# Reviewing a nanobody against a muconolactone isomerase domain

The surface covered by this nanobody combined a helical stretch with neighbouring loops and strands, and mixed hydrophobic side chains with polar and charged ones. It belonged to a muconolactone isomerase domain-containing protein from a Saprospiraceae bacterium.

Target sequence: MSENGGNIRYMVEFTIPDDFTQEMAESIPAQRNKVETYFYNGKLLSYTLAADRSKLWAIFVCHSEAELINLIEKLPMTKYLDYNYNQILFHEMITKFPSFSLN

Starting nanobody: QVQLVETGGGLVQPGGSLKLSCAASGSILNFILLGWYRQAPGKQRELVATMFLGKPIKSEDSVKGRFTISRDNAKNTVYLQMNSLKPEDTAVYYCNAEGLTASYGDYWGQGTQVTVSS

Backbone model:
């Protein structure tokens, strides 16, 4: 999962402004593509949108805080958003059955 | 996968009104961008109106003030209210939903024909 992504995990919170523009909307296809690349490369573990659409949460896996910032700033939508982050001590979640491994 | 189905098209006289509906088979709340596009014969598909994060943000200049995008989250339906219709509004109208992830990627309906003619 994180072989080339590193072993430090960060929870990132993006704040989506209420006053958004067509320019922001036009960045969505590029944003989606970059997110998919990050999933494929093991840099991103999760990507979550709040029901009221005010917040977007993401868990990144990387080698350093410097790498985290670089990954965030390469996301096409970041320039329209505010963000903050915290390093994660642990992250636990259940996987869907039946592919769950019981080792 | 989400399916989008447009309804409400038809033949209407100039100056008339139509309301298009786009019913989604899943929750439209999972999409960050909802929109209506149209394509006249021999022309490229063009944007009509979009809704970003639940708020209307753009209408094409030629339809501004005449067409209104809206949604009903409980019915998983997006609407296009079309007023003061003109012959140049004749086109196939498509619903589009776009999300931020591959799971909620780019979905299009099959379209509904709107014909404005005497």
């Amino acid at each position: 999962m994180s072989e080339n992504g590193g072993n430090i995990r960060y929870m990132v919170e993006f704040t989506i402004p209420d006053d958004f523009t067509q320019e922001m909307a036009e960045s969505i296809p590029a944003q989606r593509n970059k997110v998919e690349t990050y999933f494929y490369n093991g840099k991103l573990l999760s990507y979550t949108l709040a029901a009221d659409r005010s917040k977007l949460w993401a868990i990144f896996v990387c080698h350093s805080e410097a790498e985290l910032i670089n990954l965030i700033e390469k996301l096409p939508m970041t320039k329209y958003l505010d963000y903050n982050y915290n390093q994660i001590l642990f992250h636990e979640m259940i996987t869907k059955f039946p592919s769950f491994s019981l080792n | 996968q989400v399916q989008l189905v447009e309804t409400g098209g038809g033949l209407v006289q100039p100056g008339g009104s139509l309301k298009l509906s786009c019913a989604a088979s899943g929750s439209i709340l999972n999409f960050i961008l909802l929109g209506w596009y149209r394509q006249a014969p021999g022309k490229q598909r063009e944007l009509v109106a979009t809704m970003f994060l639940g708020k209307p943000i753009k209408s094409e200049d030629s339809v501004k003030g005449r067409f209104t995008i809206s949604r009903d989250n409980a019915k998983n339906t997006v609407y296009l209210q079309m007023n003061s219709l003109k012959p140049e509004d004749t086109a196939v109208y498509y619903c589009n939903a776009e999300g931020l992830t591959a799971s909620y990627g780019d979905y299009w309906g099959q379209g509904t024909q709107v014909t404005v003619s005497s």

All structures were computed, and every verdict on binding came from a prediction about the interface rather than a measurement. Each round changed the best design so far, called the template, and was judged against it. Numbering runs sequentially along each chain, not by an antibody scheme.

## Round 1: G54R and T101D

G54R put a positive charge in CDR2 and T101D a negative one in CDR3. The starting nanobody had no reliable placement on the target, so neither old residue had known contacts. Computed binding went down, and the template stayed. The variant also lacked a dependable pose, leaving the drop unexplained.

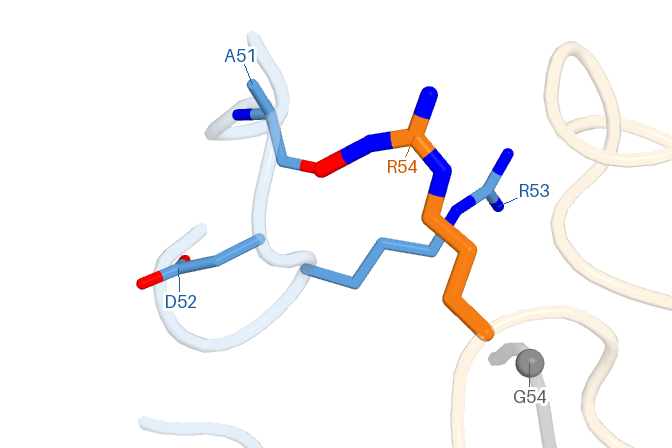
G54R near target Ala51, Asp52 and Arg53, with the old side chain gray, the new one orange and target residues blue. Here and below, any dashes link polar atoms that lie close in one sampled model; the discussion ignores those that don't recur across predictions.

## Round 2: I32F

I32F enlarged a hydrophobic CDR1 residue with no established partners. Predicted affinity held about level, and the change was not kept. With the placement still uncertain, this said little about the position.

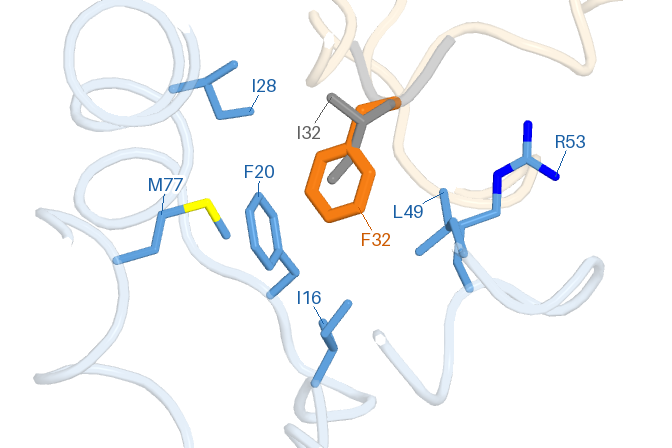
I32F with target residues including Phe20, Ile28 and Leu49.

## Round 3: T101I and D106E

In CDR3, T101I removed a hydroxyl and D106E lengthened an acid; neither old residue had assignable contacts. The pair was predicted to be helpful and became the template. A credible pose emerged, with Ile101 against target Tyr47 and Glu106 grazing target Arg32. Hydrophobic contact with the tyrosine ring was a plausible cause, though neither change was tested alone.

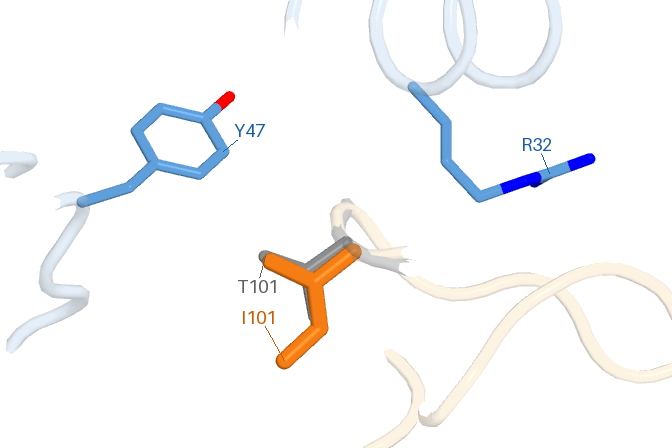
T101I beside target Arg32 and Tyr47.

## Round 4: I101V

I101V shortened the side chain resting on target Tyr47. It was predicted to be harmless but no improvement, so Ile101 stayed. Valine still reached the tyrosine, suggesting that either branched hydrophobic residue could serve.

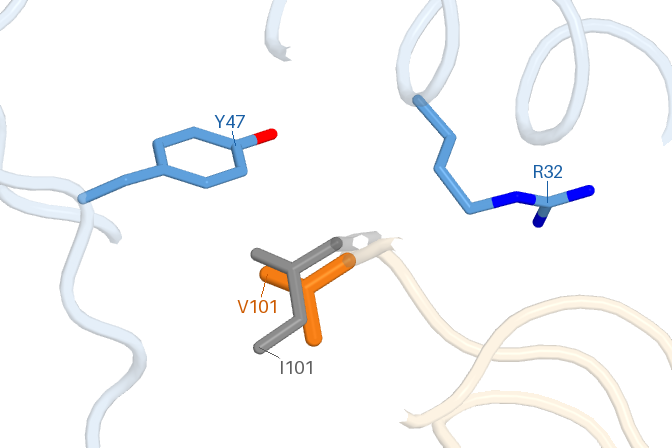
I101V beside target Arg32 and Tyr47.

## Round 5: L100V and G105V

L100V trimmed a CDR3 leucine lying against target Ile28, while G105V added bulk to a glycine that brushed target Arg32. Predicted affinity fell steeply, and both were discarded. The variant had no trustworthy pose. Lost reach at 100 or crowding at 105 could have been responsible.

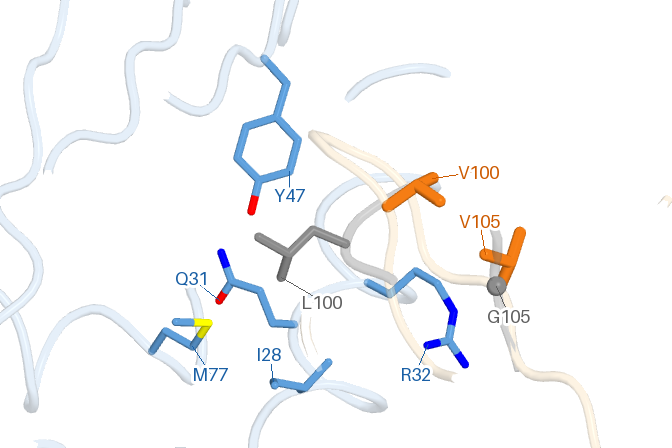
L100V and G105V, laid onto the earlier design's pose, with target Ile28, Gln31, Arg32, Tyr47 and Met77.

## Round 6: I57L and S103R

I57L reshaped a CDR2 residue touching target Phe20 and Gln22, and S103R added charge at a CDR3 position with no consistent partner. Computed binding went up, and both entered the template. Leu57 kept the same neighbours, and Arg103 found no lasting contact. Leucine may have fitted better, but the contacts did not explain the gain.

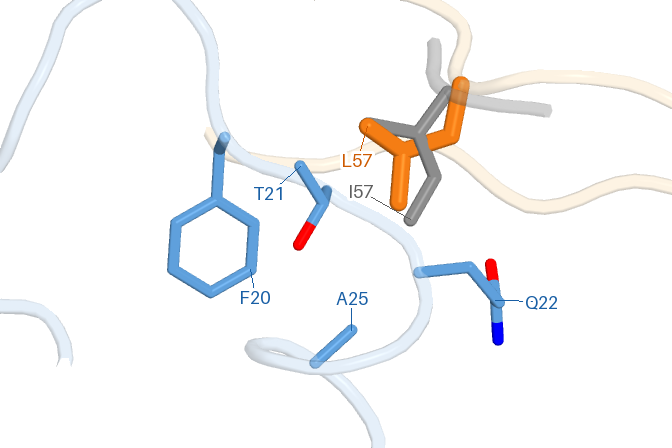
I57L with target Phe20, Thr21, Gln22 and Ala25.

## Round 7: G105Q

G105Q gave a long polar side chain to the glycine skimming target Arg32. The variant was predicted to bind more weakly and was set aside. Yet Gln105 packed against Arg32, binder Thr50 met target Gln22, and binder Lys55 hydrogen-bonded to the backbone of target Asp18. These gains did not account for the decline; the loop may have needed glycine's small size or flexibility.

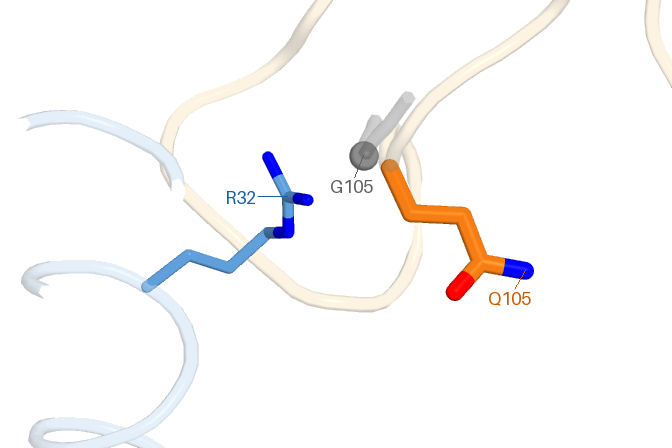
G105Q beside target Arg32.

## Round 8: E98F and L100F

Two CDR3 residues became aromatic. E98F replaced a glutamate salt-bridged to target Arg32, and L100F a leucine nestled against target Ile28 and Leu56. The pair was predicted to be very harmful and was dropped.

Phe98 lay against target Ile28, Pro29 and Arg32, while Phe100 only grazed Arg32. Binder Leu33 lost target Ala25 and binder Ile101 lost target Tyr47, although binder Lys55 and Gly105 gained hydrogen bonds. The rings probably displaced the loop from its hydrophobic seat, but the blame could not be divided.

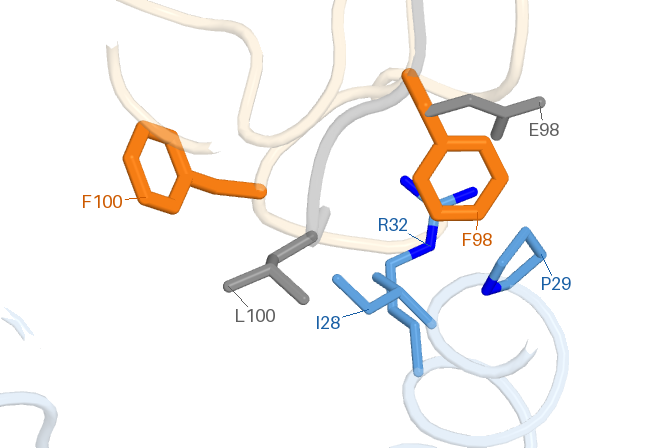
L100F and E98F, with the old binder laid onto the new pose, near target Ile28, Pro29 and Arg32.

## Round 9: L57F and I101D

L57F enlarged the residue on target Phe20 and Gln22, and I101D put an acid in place of the isoleucine on target Tyr47. Computed binding went sharply down, leaving the template unchanged. No convincing pose remained. Desolvating a charge against the tyrosine would be costly, and Asp101 had also featured in round 1's decline, but both times it came with another change.

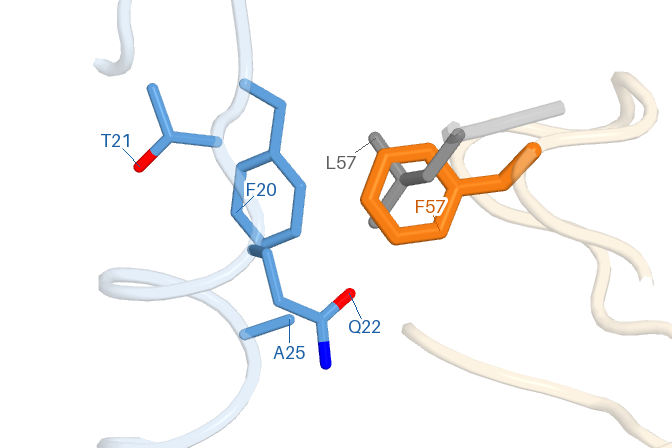
L57F with target Phe20, Thr21, Gln22 and Ala25.

## Round 10: K58N and E98Q

K58N neutralized a CDR2 lysine with no regular target contact, and E98Q neutralized the glutamate paired with target Arg32. This design was predicted to bind more tightly and took over as the template.

Asn58 stayed free of lasting contacts, and Gln98 lightly touched target Ile28, Pro29 and Arg32. Binder Leu100 gained packing on target Gln31, while binder Thr50 lost a hydrogen bond to target Gln22. The salt bridge was evidently dispensable here, perhaps because the loop settled better without it, though K58N may have contributed.

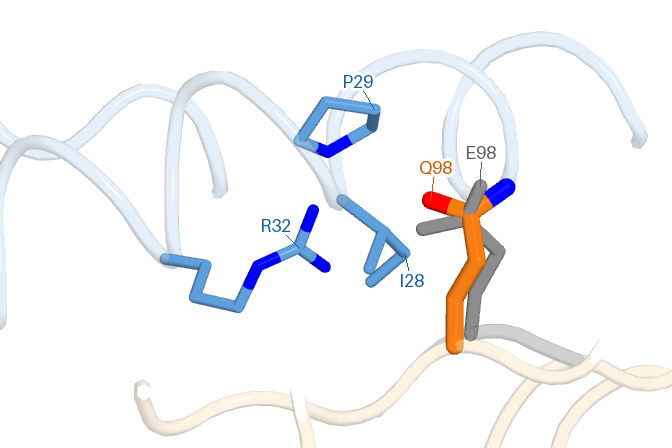
E98Q with target Ile28, Pro29 and Arg32.

## Round 11: Y104S

Y104S removed a CDR3 ring that made only glancing contact with target Arg32. Predicted affinity fell a long way, so the tyrosine was retained.

Ser104 had no stable partner. Binder Phe52 lost target Ala25, binder Leu53 lost target Phe20, and binder Leu100 lost target Gln31, while binder Leu47 and Thr50 picked up target Gln22. Such scattered effects suggested that Tyr104 supported the loop's shape and with it the whole pose.

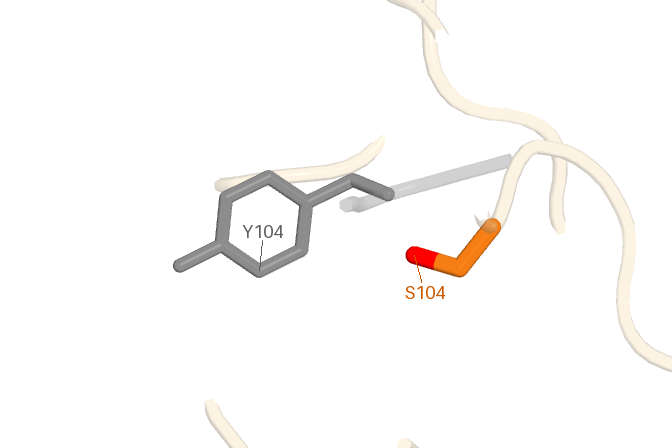
Y104S, with the old binder laid onto the new pose and no target residue close enough to draw.

## Round 12: L33P and G99P

L33P replaced a CDR1 leucine sitting on target Ala25 and Ile28. G99P replaced a CDR3 glycine whose backbone hydrogen-bonded to target Arg32. Together they were predicted to be severely harmful, and neither was kept. The model no longer placed the binder reliably. Proline restricts the backbone and lacks an amide hydrogen, so either change could have distorted its loop.

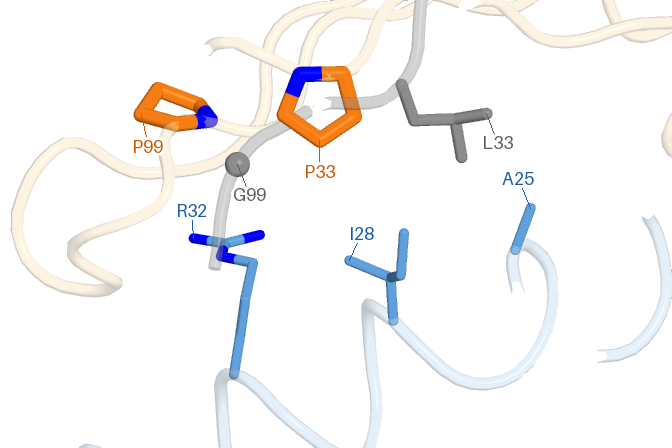
L33P and G99P with target Ala25, Ile28 and Arg32.

## Round 13: F52D

F52D put an acid in CDR2, where the phenylalanine had lain across target Phe20, Met24, Ala25 and Ile28. Computed binding went down, and Phe52 stayed.

The new aspartate formed a salt bridge with target Arg53. Binder Ile32 moved from target Ile28 to Phe20 and Arg53, binder Leu53 traded target Phe20 for target Asp52, and binder Leu29 lost its backbone hydrogen bond to target Arg53. The charge pair apparently could not repay the loss of a ring covering that hydrophobic patch.

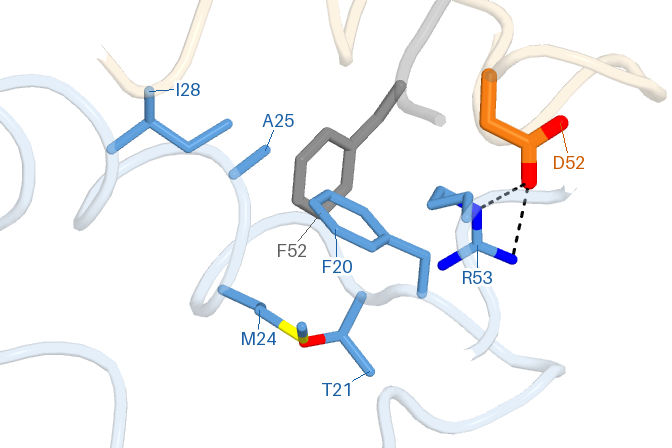
F52D with target residues including Phe20, Met24, Ala25, Ile28 and Arg53.

## Round 14: G105D

G105D placed an acid at the glycine bordering target Arg32. Predicted affinity fell heavily, and the change was rejected. Despite the complementary charge, no dependable pose was found. Valine, glutamine and aspartate had all appeared here in poorer designs, the last two alone, which pointed to a need for glycine itself.

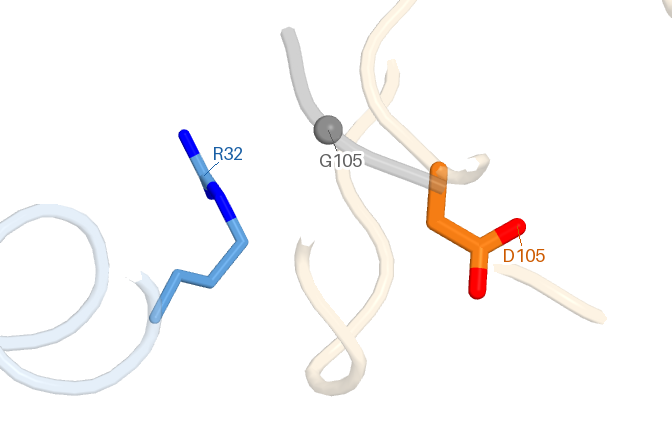
G105D beside target Arg32.

## Round 15: I32A and G99E

I32A shortened the CDR1 residue touching target Ile28, and G99E added an acid where the backbone bonded to target Arg32. The variant was predicted to bind far more weakly and went no further. Its placement became uncertain. Lost hydrophobic cover or a crowded CDR3 backbone could each explain this.

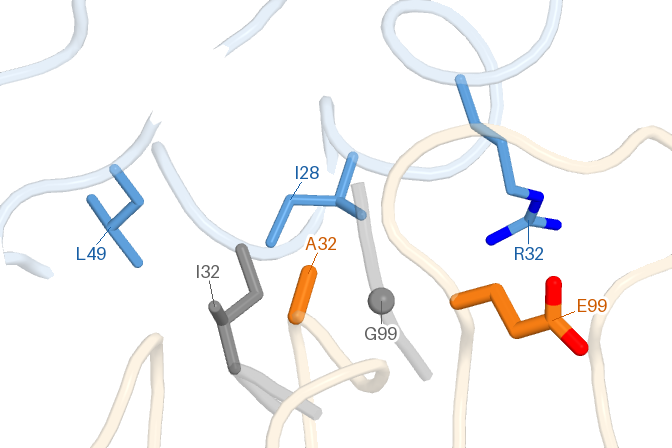
G99E and I32A with target Ile28, Arg32 and Leu49.

## Round 16: L33F

L33F enlarged the CDR1 residue resting on target Ala25 and Ile28. Predicted affinity rose, and the variant became the template. Phe33 kept both partners, and binder Leu53 gained contact with target Ile16. The ring probably filled the space against the helix more fully.

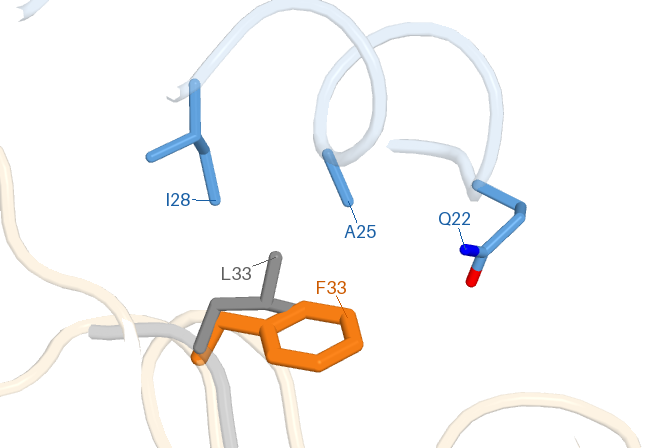
L33F with target Gln22, Ala25 and Ile28.

## The resulting design

The best design carried L33F, I57L, K58N, E98Q, T101I, S103R and D106E. It had a confidently modelled interface and was predicted to bind far more tightly than the start.

Final nanobody: QVQLVETGGGLVQPGGSLKLSCAASGSILNFIFLGWYRQAPGKQRELVATMFLGKPLNSEDSVKGRFTISRDNAKNTVYLQMNSLKPEDTAVYYCNAQGLIARYGEYWGQGTQVTVSS

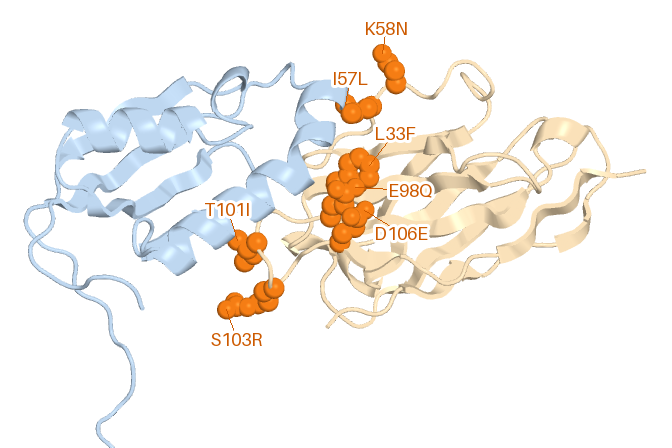
The whole final complex, with the target pale blue, the binder pale orange and side chains that differ from the start as orange spheres.

## What the predictions favored

Above all, the predictions favored hydrophobic cover for target Phe20, Met24, Ala25 and Ile28. Single changes supported phenylalanine at binder positions 33 and 52, with binder Ile32, Leu53, Lys55 and Leu57 completing the patch. In CDR3, Leu100 met target Gln31 and Leu56, and either isoleucine or valine at 101 suited target Tyr47.

The target's charged residues were engaged through the binder's backbone: Leu29 hydrogen-bonded to target Arg53, Gly99 to target Arg32 and Ala102 to target Glu36. Binder Tyr104 and Gly105 were worth keeping despite little direct contact. Framework Arg71 sat near target Arg53, a possible repulsion that went untested.

The predictions argued against trading hydrophobic packing for a salt bridge, shrinking Tyr104 to serine or adding a side chain at 105. Paired changes also cast doubt, less conclusively, on an acid at 101, aromatics at 57, 98 and 100, proline at 33, smaller residues at 32 and 100, and replacing Gly99.